# Substitutions in a nanobody against a Nudix hydrolase domain

The starting design is a 114-residue nanobody (VHH) modelled against a Nudix hydrolase domain-containing protein from unclassified Candidatus Gracilibacteria. The target sequence may be just one domain of that protein.

Target: MHTKLPVAVVSIVIRNNKILLLKRKNTPWMNGYWGVPGGRLDEGESMTIGAIRELQEEVGLKINEKNINFKSIIQHKDDRGERLYFVIEVVDFLGKPINLELEKCEEIKWFALSNLPENITSQVEICLKVIQNKINYMEFGY

Starting design: QVQLVETGGGLVQPGGSLRLSCTASGFIVVFDYVTWYRQAPGKQRELVAVIYKHKGRTNYTDSVRGRFTISRDNTKNMVYLQMNSLKPEDTAVYYCNVNQAESWGQGTQVTVSS

Structure prediction before any mutation:
Amino acid sequence: MHTKLPVAVVSIVIRNNKILLLKRKNTPWMNGYWGVPGGRLDEGESMTIGAIRELQEEVGLKINEKNINFKSIIQHKDDRGERLYFVIEVVDFLGKPINLELEKCEEIKWFALSNLPENITSQVEICLKVIQNKINYMEFGY
Amino acid sequence: QVQLVETGGGLVQPGGSLRLSCTASGFIVVFDYVTWYRQAPGKQRELVAVIYKHKGRTNYTDSVRGRFTISRDNTKNMVYLQMNSLKPEDTAVYYCNVNQAESWGQGTQVTVSS
């Protein structure tokens, strides 16, 4: 039996040395914590197309393909299962962030990278670590 | 220039239903998503529902989930908000918006009262 795992993309949206965070609600995992935009790729989507779609659907932003900066791939195993996710960084976009993830996001907010909230998800911590240390592949929980 | 026209509001009893319509001229083929907002007197405008062009996906704020349904008719380039099981708390002026357009329509008043 060969492994099969979901593929997702998570987006680190940066402007003026601030990161865009989304406060989780109505979820069993890290409810009330600040996360980043992201989600599973649809069938037939590339990482690029999925990132553009997820950012529009969750926060209403329009991004150009050329402004997607690949940073890392993370293979992650925990109580929620296994997954592989791309970490991308976006520093240029059109539109203002608005909360369109109405069921699962309580609010969205810009935070200074030098003054992050205490309750960020473990995924946000991992993403910032791989970006800061230029780690382009990492495994967790194996 | 985008012209947004909201219609279908009115006075209705608690438990009643209304269907709002949103028409946007000038951008019939170029929208990524359509949102409905509402604003009660003295309150900030709040997002109620969204429908995306992609796969017709939808989302709703918690207070209306299960009672309101956003939909679109591609042949008429119209977006609807079906509001069922209306409550006094739903009383507001309802507005639609396309792709975060800066201009807003006049809105349509919904009043839920005995």
């Amino acid at each position: 039996m060969h492994t099969k795992l979901p593929v997702a993309v998570v987006s680190i949206v940066i402007r003026n040395n601030k990161i865009l965070l989304l406060k989780r609600k109505n979820t069993p995992w890290m409810n009330g914590y600040w996360g980043v935009p992201g989600g599973r790729l649809d069938e037939g989507e590339s990482m690029t197309i999925g990132a553009i779609r997820e950012l529009q659907e969750e926060v209403g932003l329009k991004i150009n393909e050329k402004n997607i900066n690949f940073k890392s791939i993370i293979q992650h195993k925990d109580d929620r299962g296994e997954r592989l996710y791309f970490v991308i960084e976006v520093v240029d976009f059109l539109g203002k962030p608005i909360n369109l993830e109405l069921e699962k996001c309580e609010e969205i907010k810009w935070f200074a990278l030098s003054n992050l909230p205490e309750n960020i998800t473990s995924q946000v911590e991992i993403c910032l670590k791989v970006i800061q240390n230029k780690i382009n592949y990492m495994e967790f929980g194996y | 220039q985008v012209q947004l026209v909201e219609t279908g509001g009115g006075l209705v009893q608690p438990g009643g239903s209304l269907r709002l319509s949103c028409t946007a001229s000038g951008f019939i083929v170029v929208f990524d998503y359509v949102t409905w907002y509402r604003q009660a007197p003295g309150k900030q405008r709040e997002l109620v529902a969204v429908i995306y062009k992609h796969k017709g996906r939808t989302n709703y704020t918690d207070s209306v989930r299960g009672r309101f349904t956003i939909s679109r008719d591609n042949t008429k380039n119209m977006v609807y908000l079906q509001m069922n099981s209306l409550k006094p708390e739903d009383t507001a002026v309802y507005y639609c918006n396309v792709n975060q357009a800066e201009s807003w329509g006049q809105g349509t008043q919904v009043t839920v009262s005995s």

Numbering is sequential along each chain and follows no antibody scheme. All structures and binding changes here are computed, and none is confirmed by measurement.

The binder sits across a target helix carrying R53, Q56 and E57, and the loops around it. In CDR1, D32 and Y33 rest on target Q56, with Y33 also meeting G60 and L100. In CDR2, Y52 lies against target E57 and L100, while H54, K55 and R57 converge on D42 and N59 reaches L100 and L102. Framework residues touch target K25, N26, L100, L102 and E103, and Q100 in CDR3 meets G60, K96 and I98.

Each step is compared with the reference, the best design so far, which is initially the starting design.

## Step 1: R57P + N59L

Does the R57P + N59L variant lose affinity for the target?

Prediction: Yes, a great deal is lost.

In the reference, binder R57 forms salt bridges with target D42 and E57, and binder N59 hydrogen-bonds to the backbone of target L100. Neither proline nor leucine can make these side-chain bonds, and proline may also strain CDR2. The variant has no reliable modelled placement, so its contacts are unknown. The reference stays.

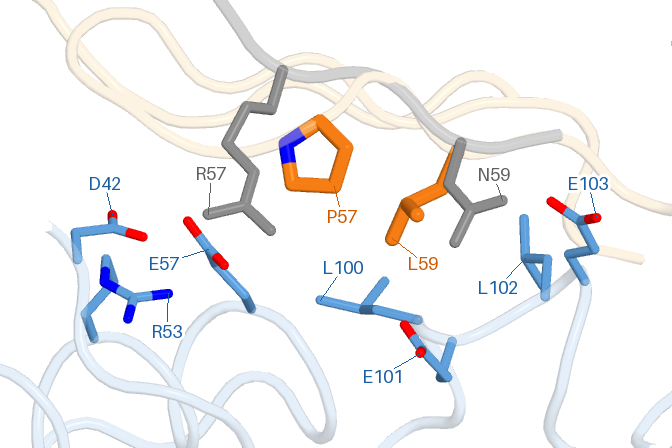
R57P + N59L laid onto the earlier design's pose, with old side chains gray, new ones orange and target residues, including D42, E57 and L100, blue. Only one of the repeated predictions is pictured each time, with dashes for its possible hydrogen bonds; the discussion ignores those that don't recur across predictions.

## Step 2: D32S + R57T

What is the binding consequence of D32S + R57T?

Prediction: Greatly reduced binding.

Binder D32 rests against target Q56, and serine shortens it. Threonine at binder 57 is neutral and too short to stand in for arginine between target D42 and E57. The complex is again too uncertain to read. Both steps so far remove R57, which suggests that its charge matters, though neither isolates it. The reference stays.

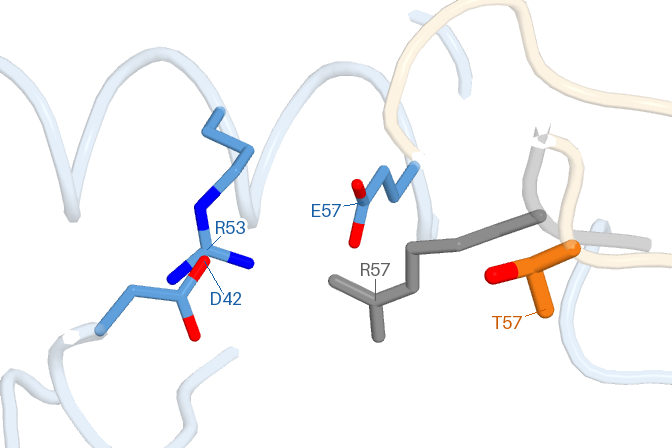
R57T with target D42, R53 and E57.

## Step 3: D32E + R57E

What is the likely effect of D32E + R57E?

Prediction: Likely a loss in binding.

Binder E32 keeps the contact with target Q56. At binder 57, however, the salt bridges disappear and the new glutamate sits close to the target's own E57. Repulsion is a plausible cause of the loss. Elsewhere, binder Y52 and H54 pick up contacts, while Y33 loses its hydrogen bond to target G60. Neither substitution is kept.

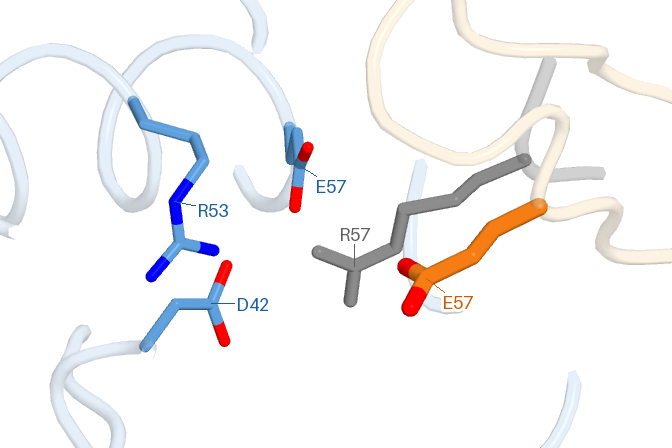
R57E with target D42, R53 and E57.

## Step 4: H54Y + N59R

Does the H54Y + N59R variant bind the target more tightly than the reference?

Prediction: Yes, it binds more tightly.

Binder Y54 preserves the histidine's hydrogen bond to target D42 and its packing on R53, and now lies against D42 as well. Binder R59 keeps the asparagine's bond to the target L100 backbone, adds one to the E57 backbone, and forms salt bridges with E57 and E101. A long, positive side chain seems well suited to linking the acidic helix and loop, although the gain belongs to the pair. Both substitutions enter the new reference.

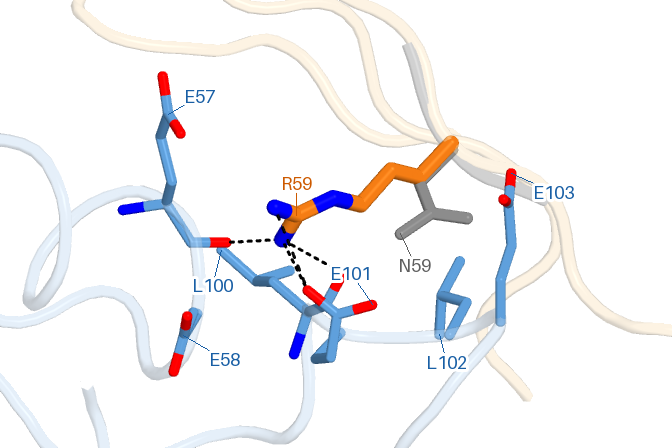
N59R with target E57 and the loop from L100 to E103.

## Step 5: K55H + R59V

Does K55H + R59V improve or worsen binding to the target?

Prediction: It worsens it greatly.

Binder K55 pairs with target D42, and binder R59 with E57 and E101. Histidine is mostly uncharged at neutral pH, and valine is short and nonpolar, so the variant probably gives up its attraction to these acids at both positions. The model cannot place it with confidence. The reference stays.

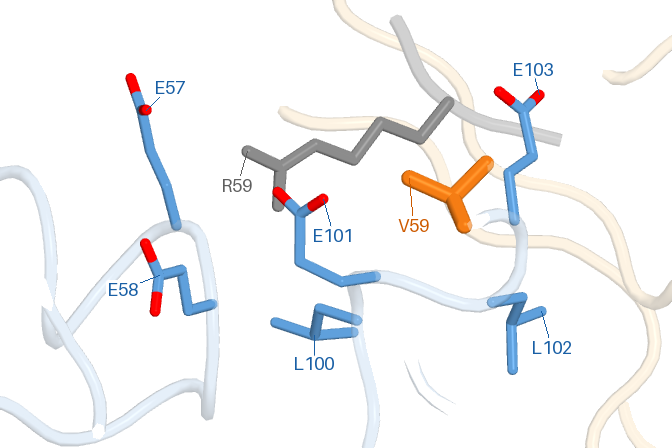
R59V with target E57, E58 and L100 to E103.

## Step 6: Y33F + Y54R

Does the Y33F + Y54R variant lose affinity for the target?

Prediction: Yes, affinity is lost.

Binder F33 covers target Q56, G60 and L100 just as tyrosine does. Binder R54 trades the tyrosine's hydrogen bond and packing at target D42 for salt bridges with D42 and E45, but it also brings positive charge close to target R53. That repulsion may outweigh the new pairing, though the missing hydroxyl at 33 could contribute. Neither substitution is kept.

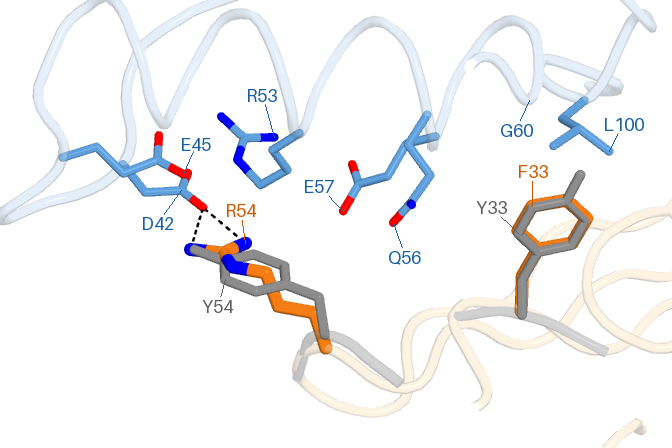
Y33F + Y54R with target residues including D42, E45, R53, Q56 and L100.

## Step 7: I28P + Y52F

How does I28P + Y52F affect binding to the target?

Prediction: Binding is enhanced.

Binder F52 gives up the tyrosine's hydrogen bond to the target E57 backbone, but stays against E57 and now packs on L100 too. A fully nonpolar ring may fit better beside that leucine. Binder 28, in CDR1, makes no lasting target contact as isoleucine or proline, so the contacts cannot explain any part it plays. Both substitutions enter the new reference.

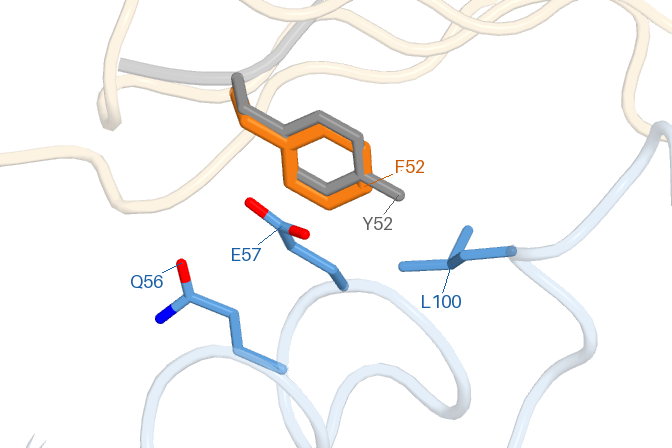
Y52F with target Q56, E57 and L100.

## Step 8: F52Y + Y54D

What is the likely effect of F52Y + Y54D?

Prediction: Likely a large loss in binding.

Tyrosine at binder 52 restores the bond to the target E57 backbone and loses the L100 contact. In the reference, binder Y54 hydrogen-bonds to target D42 and E45 and leans on R53. Aspartate does none of this and puts negative charge near target E57. The loss exceeds the previous step's gain, suggesting that D54 does harm beyond the reversal at 52. The reference stays.

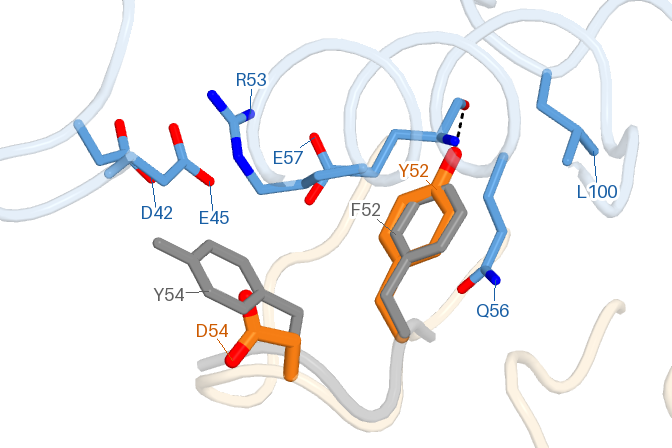
F52Y + Y54D with target residues including D42, E45, R53, E57 and L100.

## Step 9: Y33T + F52K

Does the Y33T + F52K variant bind the target more tightly than the reference?

Prediction: No, binding is far weaker.

The rings of binder Y33 and F52 both press on target L100, and Y33 also covers Q56 and bonds to the G60 backbone. Threonine is much smaller, and lysine puts a charge beside the leucine. No dependable pose emerges, perhaps because the aromatic contact with L100 is gone. The reference stays.

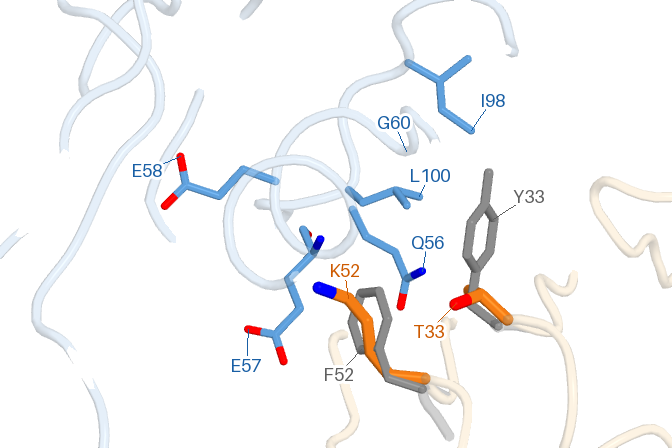
Y33T + F52K laid onto the earlier design's pose, with target residues including Q56, E57, G60 and L100.

## Step 10: Y33F + F52L

Is binding to the target improved or worsened by Y33F + F52L?

Prediction: It is worsened.

Binder F33 keeps its packing on target G60 and L100 and reaches I98, but loses Q56 and the hydrogen bond to G60. Binder L52 touches target E57 but no longer L100, and binder R59 loses its salt bridge with E57. New contacts from binder D32, Y54 and T61 apparently do not compensate. Nonpolar character alone seems insufficient at this pair of positions. Neither substitution is kept.

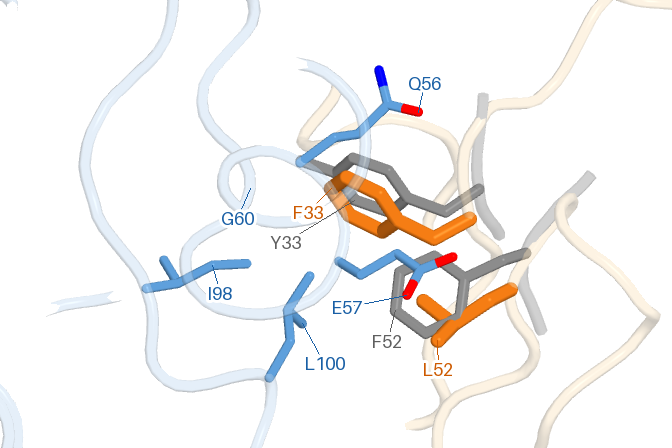
Y33F + F52L with target Q56, E57, G60, I98 and L100.

## Step 11: Y54H + K55R

Does the Y54H + K55R variant lose affinity for the target?

Prediction: No, affinity is about the same.

Binder H54 keeps the hydrogen bond to target D42 and the packing on R53, losing the bond to E45. Binder R55 rests on target D42 without the lysine's salt bridge. Those lost bonds appear dispensable here. The result also hints that R59 supplies more of the gain in step 4, unless R55 offsets a cost of histidine. The reference stays.

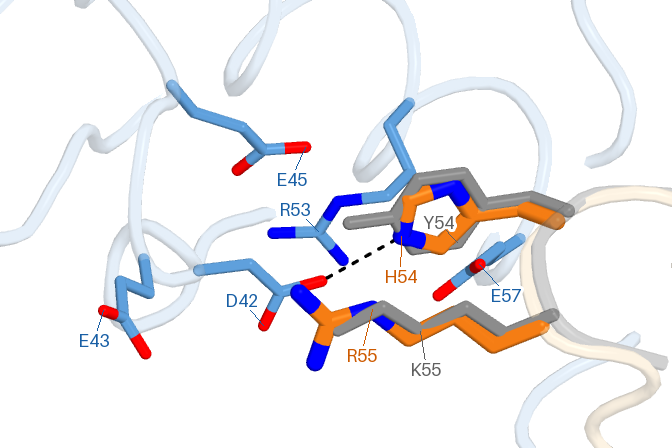
Y54H + K55R with target residues including D42, E45 and R53.

## Step 12: Y54R + R57P

What does Y54R + R57P mean for binding to the target?

Prediction: Reduced binding.

Binder P57 makes no persistent target contact, and binder K55 loses its salt bridge with target D42. Binder R54 takes over the pairing with target D42 and E57, again close to R53. This partial replacement, along with the presence of R59, may explain why proline is accompanied by a smaller loss than in step 1. Neither substitution is kept.

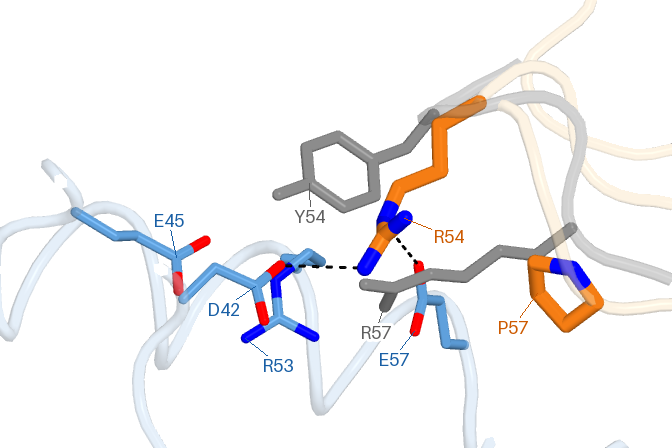
Y54R + R57P with target D42, E45, R53 and E57.

## Step 13: F52S + R59T

What is the likely effect of F52S + R59T?

Prediction: Likely a large loss in binding.

Binder S52 loses the ring's hold on target E57 and L100. Binder T59 packs along the target loop and hydrogen-bonds to the L102 backbone and E103, but lacks the arginine's salt bridges and its link to the helix. Binder R57 picks up target E101, while binder D32 and Y33 leave Q56 and Y54 loses its bond to D42. Extra loop contacts seem a poor exchange for this looser grip on the helix. The reference stays.

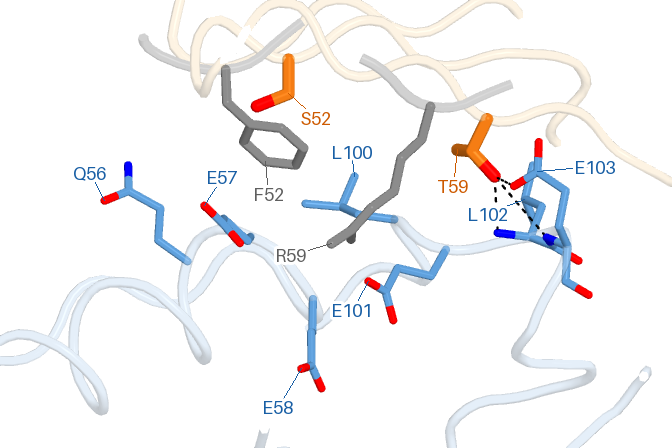
F52S + R59T with target Q56, E57, E58 and L100 to E103.

## Step 14: D32E + R59S

Does the D32E + R59S variant bind the target more tightly than the reference?

Prediction: No, binding is much weaker.

Binder E32 rests on target Q56 as aspartate does. Binder S59 hydrogen-bonds to the backbone of target L100 and L102, but no longer engages E57 or E101. With the contact at 32 unchanged, the lost charge and reach at 59 are the likelier cause. The reference stays.

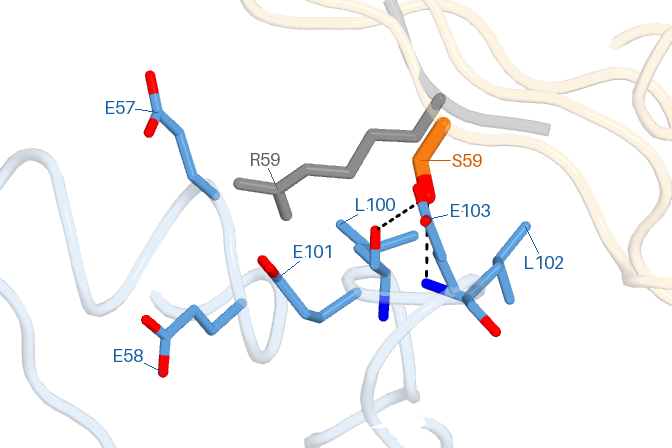
R59S with target E57, E58 and L100 to E103.

## Step 15: D32E + R59Y

Would D32E + R59Y improve or worsen binding to the target?

Prediction: It would worsen it greatly.

Binder 32 is again lengthened beside target Q56. Tyrosine at binder 59 is large but cannot form salt bridges with target E57 and E101. E32 is compatible with a defined pose in steps 3 and 14, so the lack of one here points to Y59. Bulk apparently does not replace a flexible positive side chain. The reference stays.

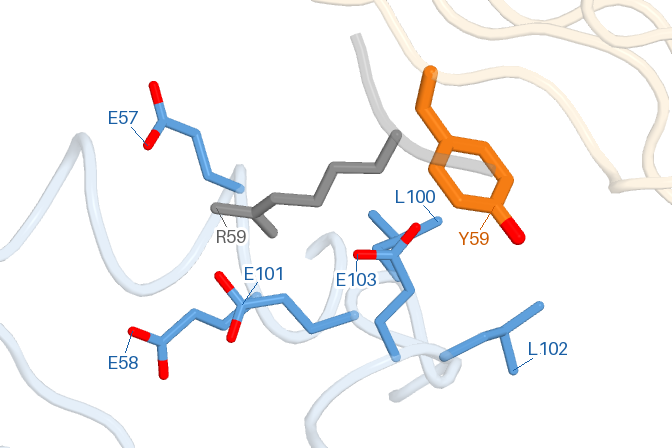
R59Y with target E57, E58 and L100 to E103.

## The resulting design

The best design overall is the reference from step 7, carrying I28P + Y52F + H54Y + N59R. It is predicted to bind far better than the starting design, and its interface is modelled with confidence.

Final design: QVQLVETGGGLVQPGGSLRLSCTASGFPVVFDYVTWYRQAPGKQRELVAVIFKYKGRTRYTDSVRGRFTISRDNTKNMVYLQMNSLKPEDTAVYYCNVNQAESWGQGTQVTVSS

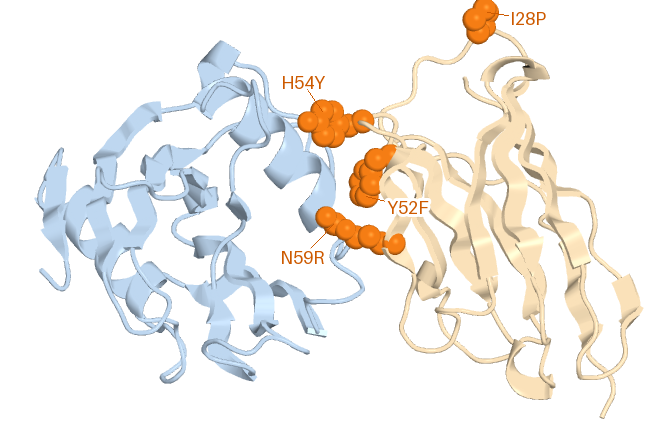
The whole final complex, with the target pale blue, the binder pale orange and side chains that differ from the start as orange spheres.

## What this target wants from a binder

Because every step pairs substitutions, preferences at single positions are inferences. The predictions favor arginine at binder 57 and 59, reaching target D42, E57 and E101. Every variant that replaces either arginine is predicted to bind more weakly.

They also favor aromatic rings around target L100: tyrosine at binder 33, which can bond to the G60 backbone, and phenylalanine at 52. At binder 54, they favor tyrosine or histidine, which can hydrogen-bond to target D42 while packing on R53. Lysine or arginine appears acceptable at binder 55, and proline at 28 is retained without a known role. Binder D32, L47, Y60, D62, R65 and Q100 complete the modelled interface, though only D32 is varied.

The predictions disfavor acids at binder 54 or 57, arginine at 54, proline or threonine at 57, non-aromatic side chains at 33 and 52, and neutral replacements for R59.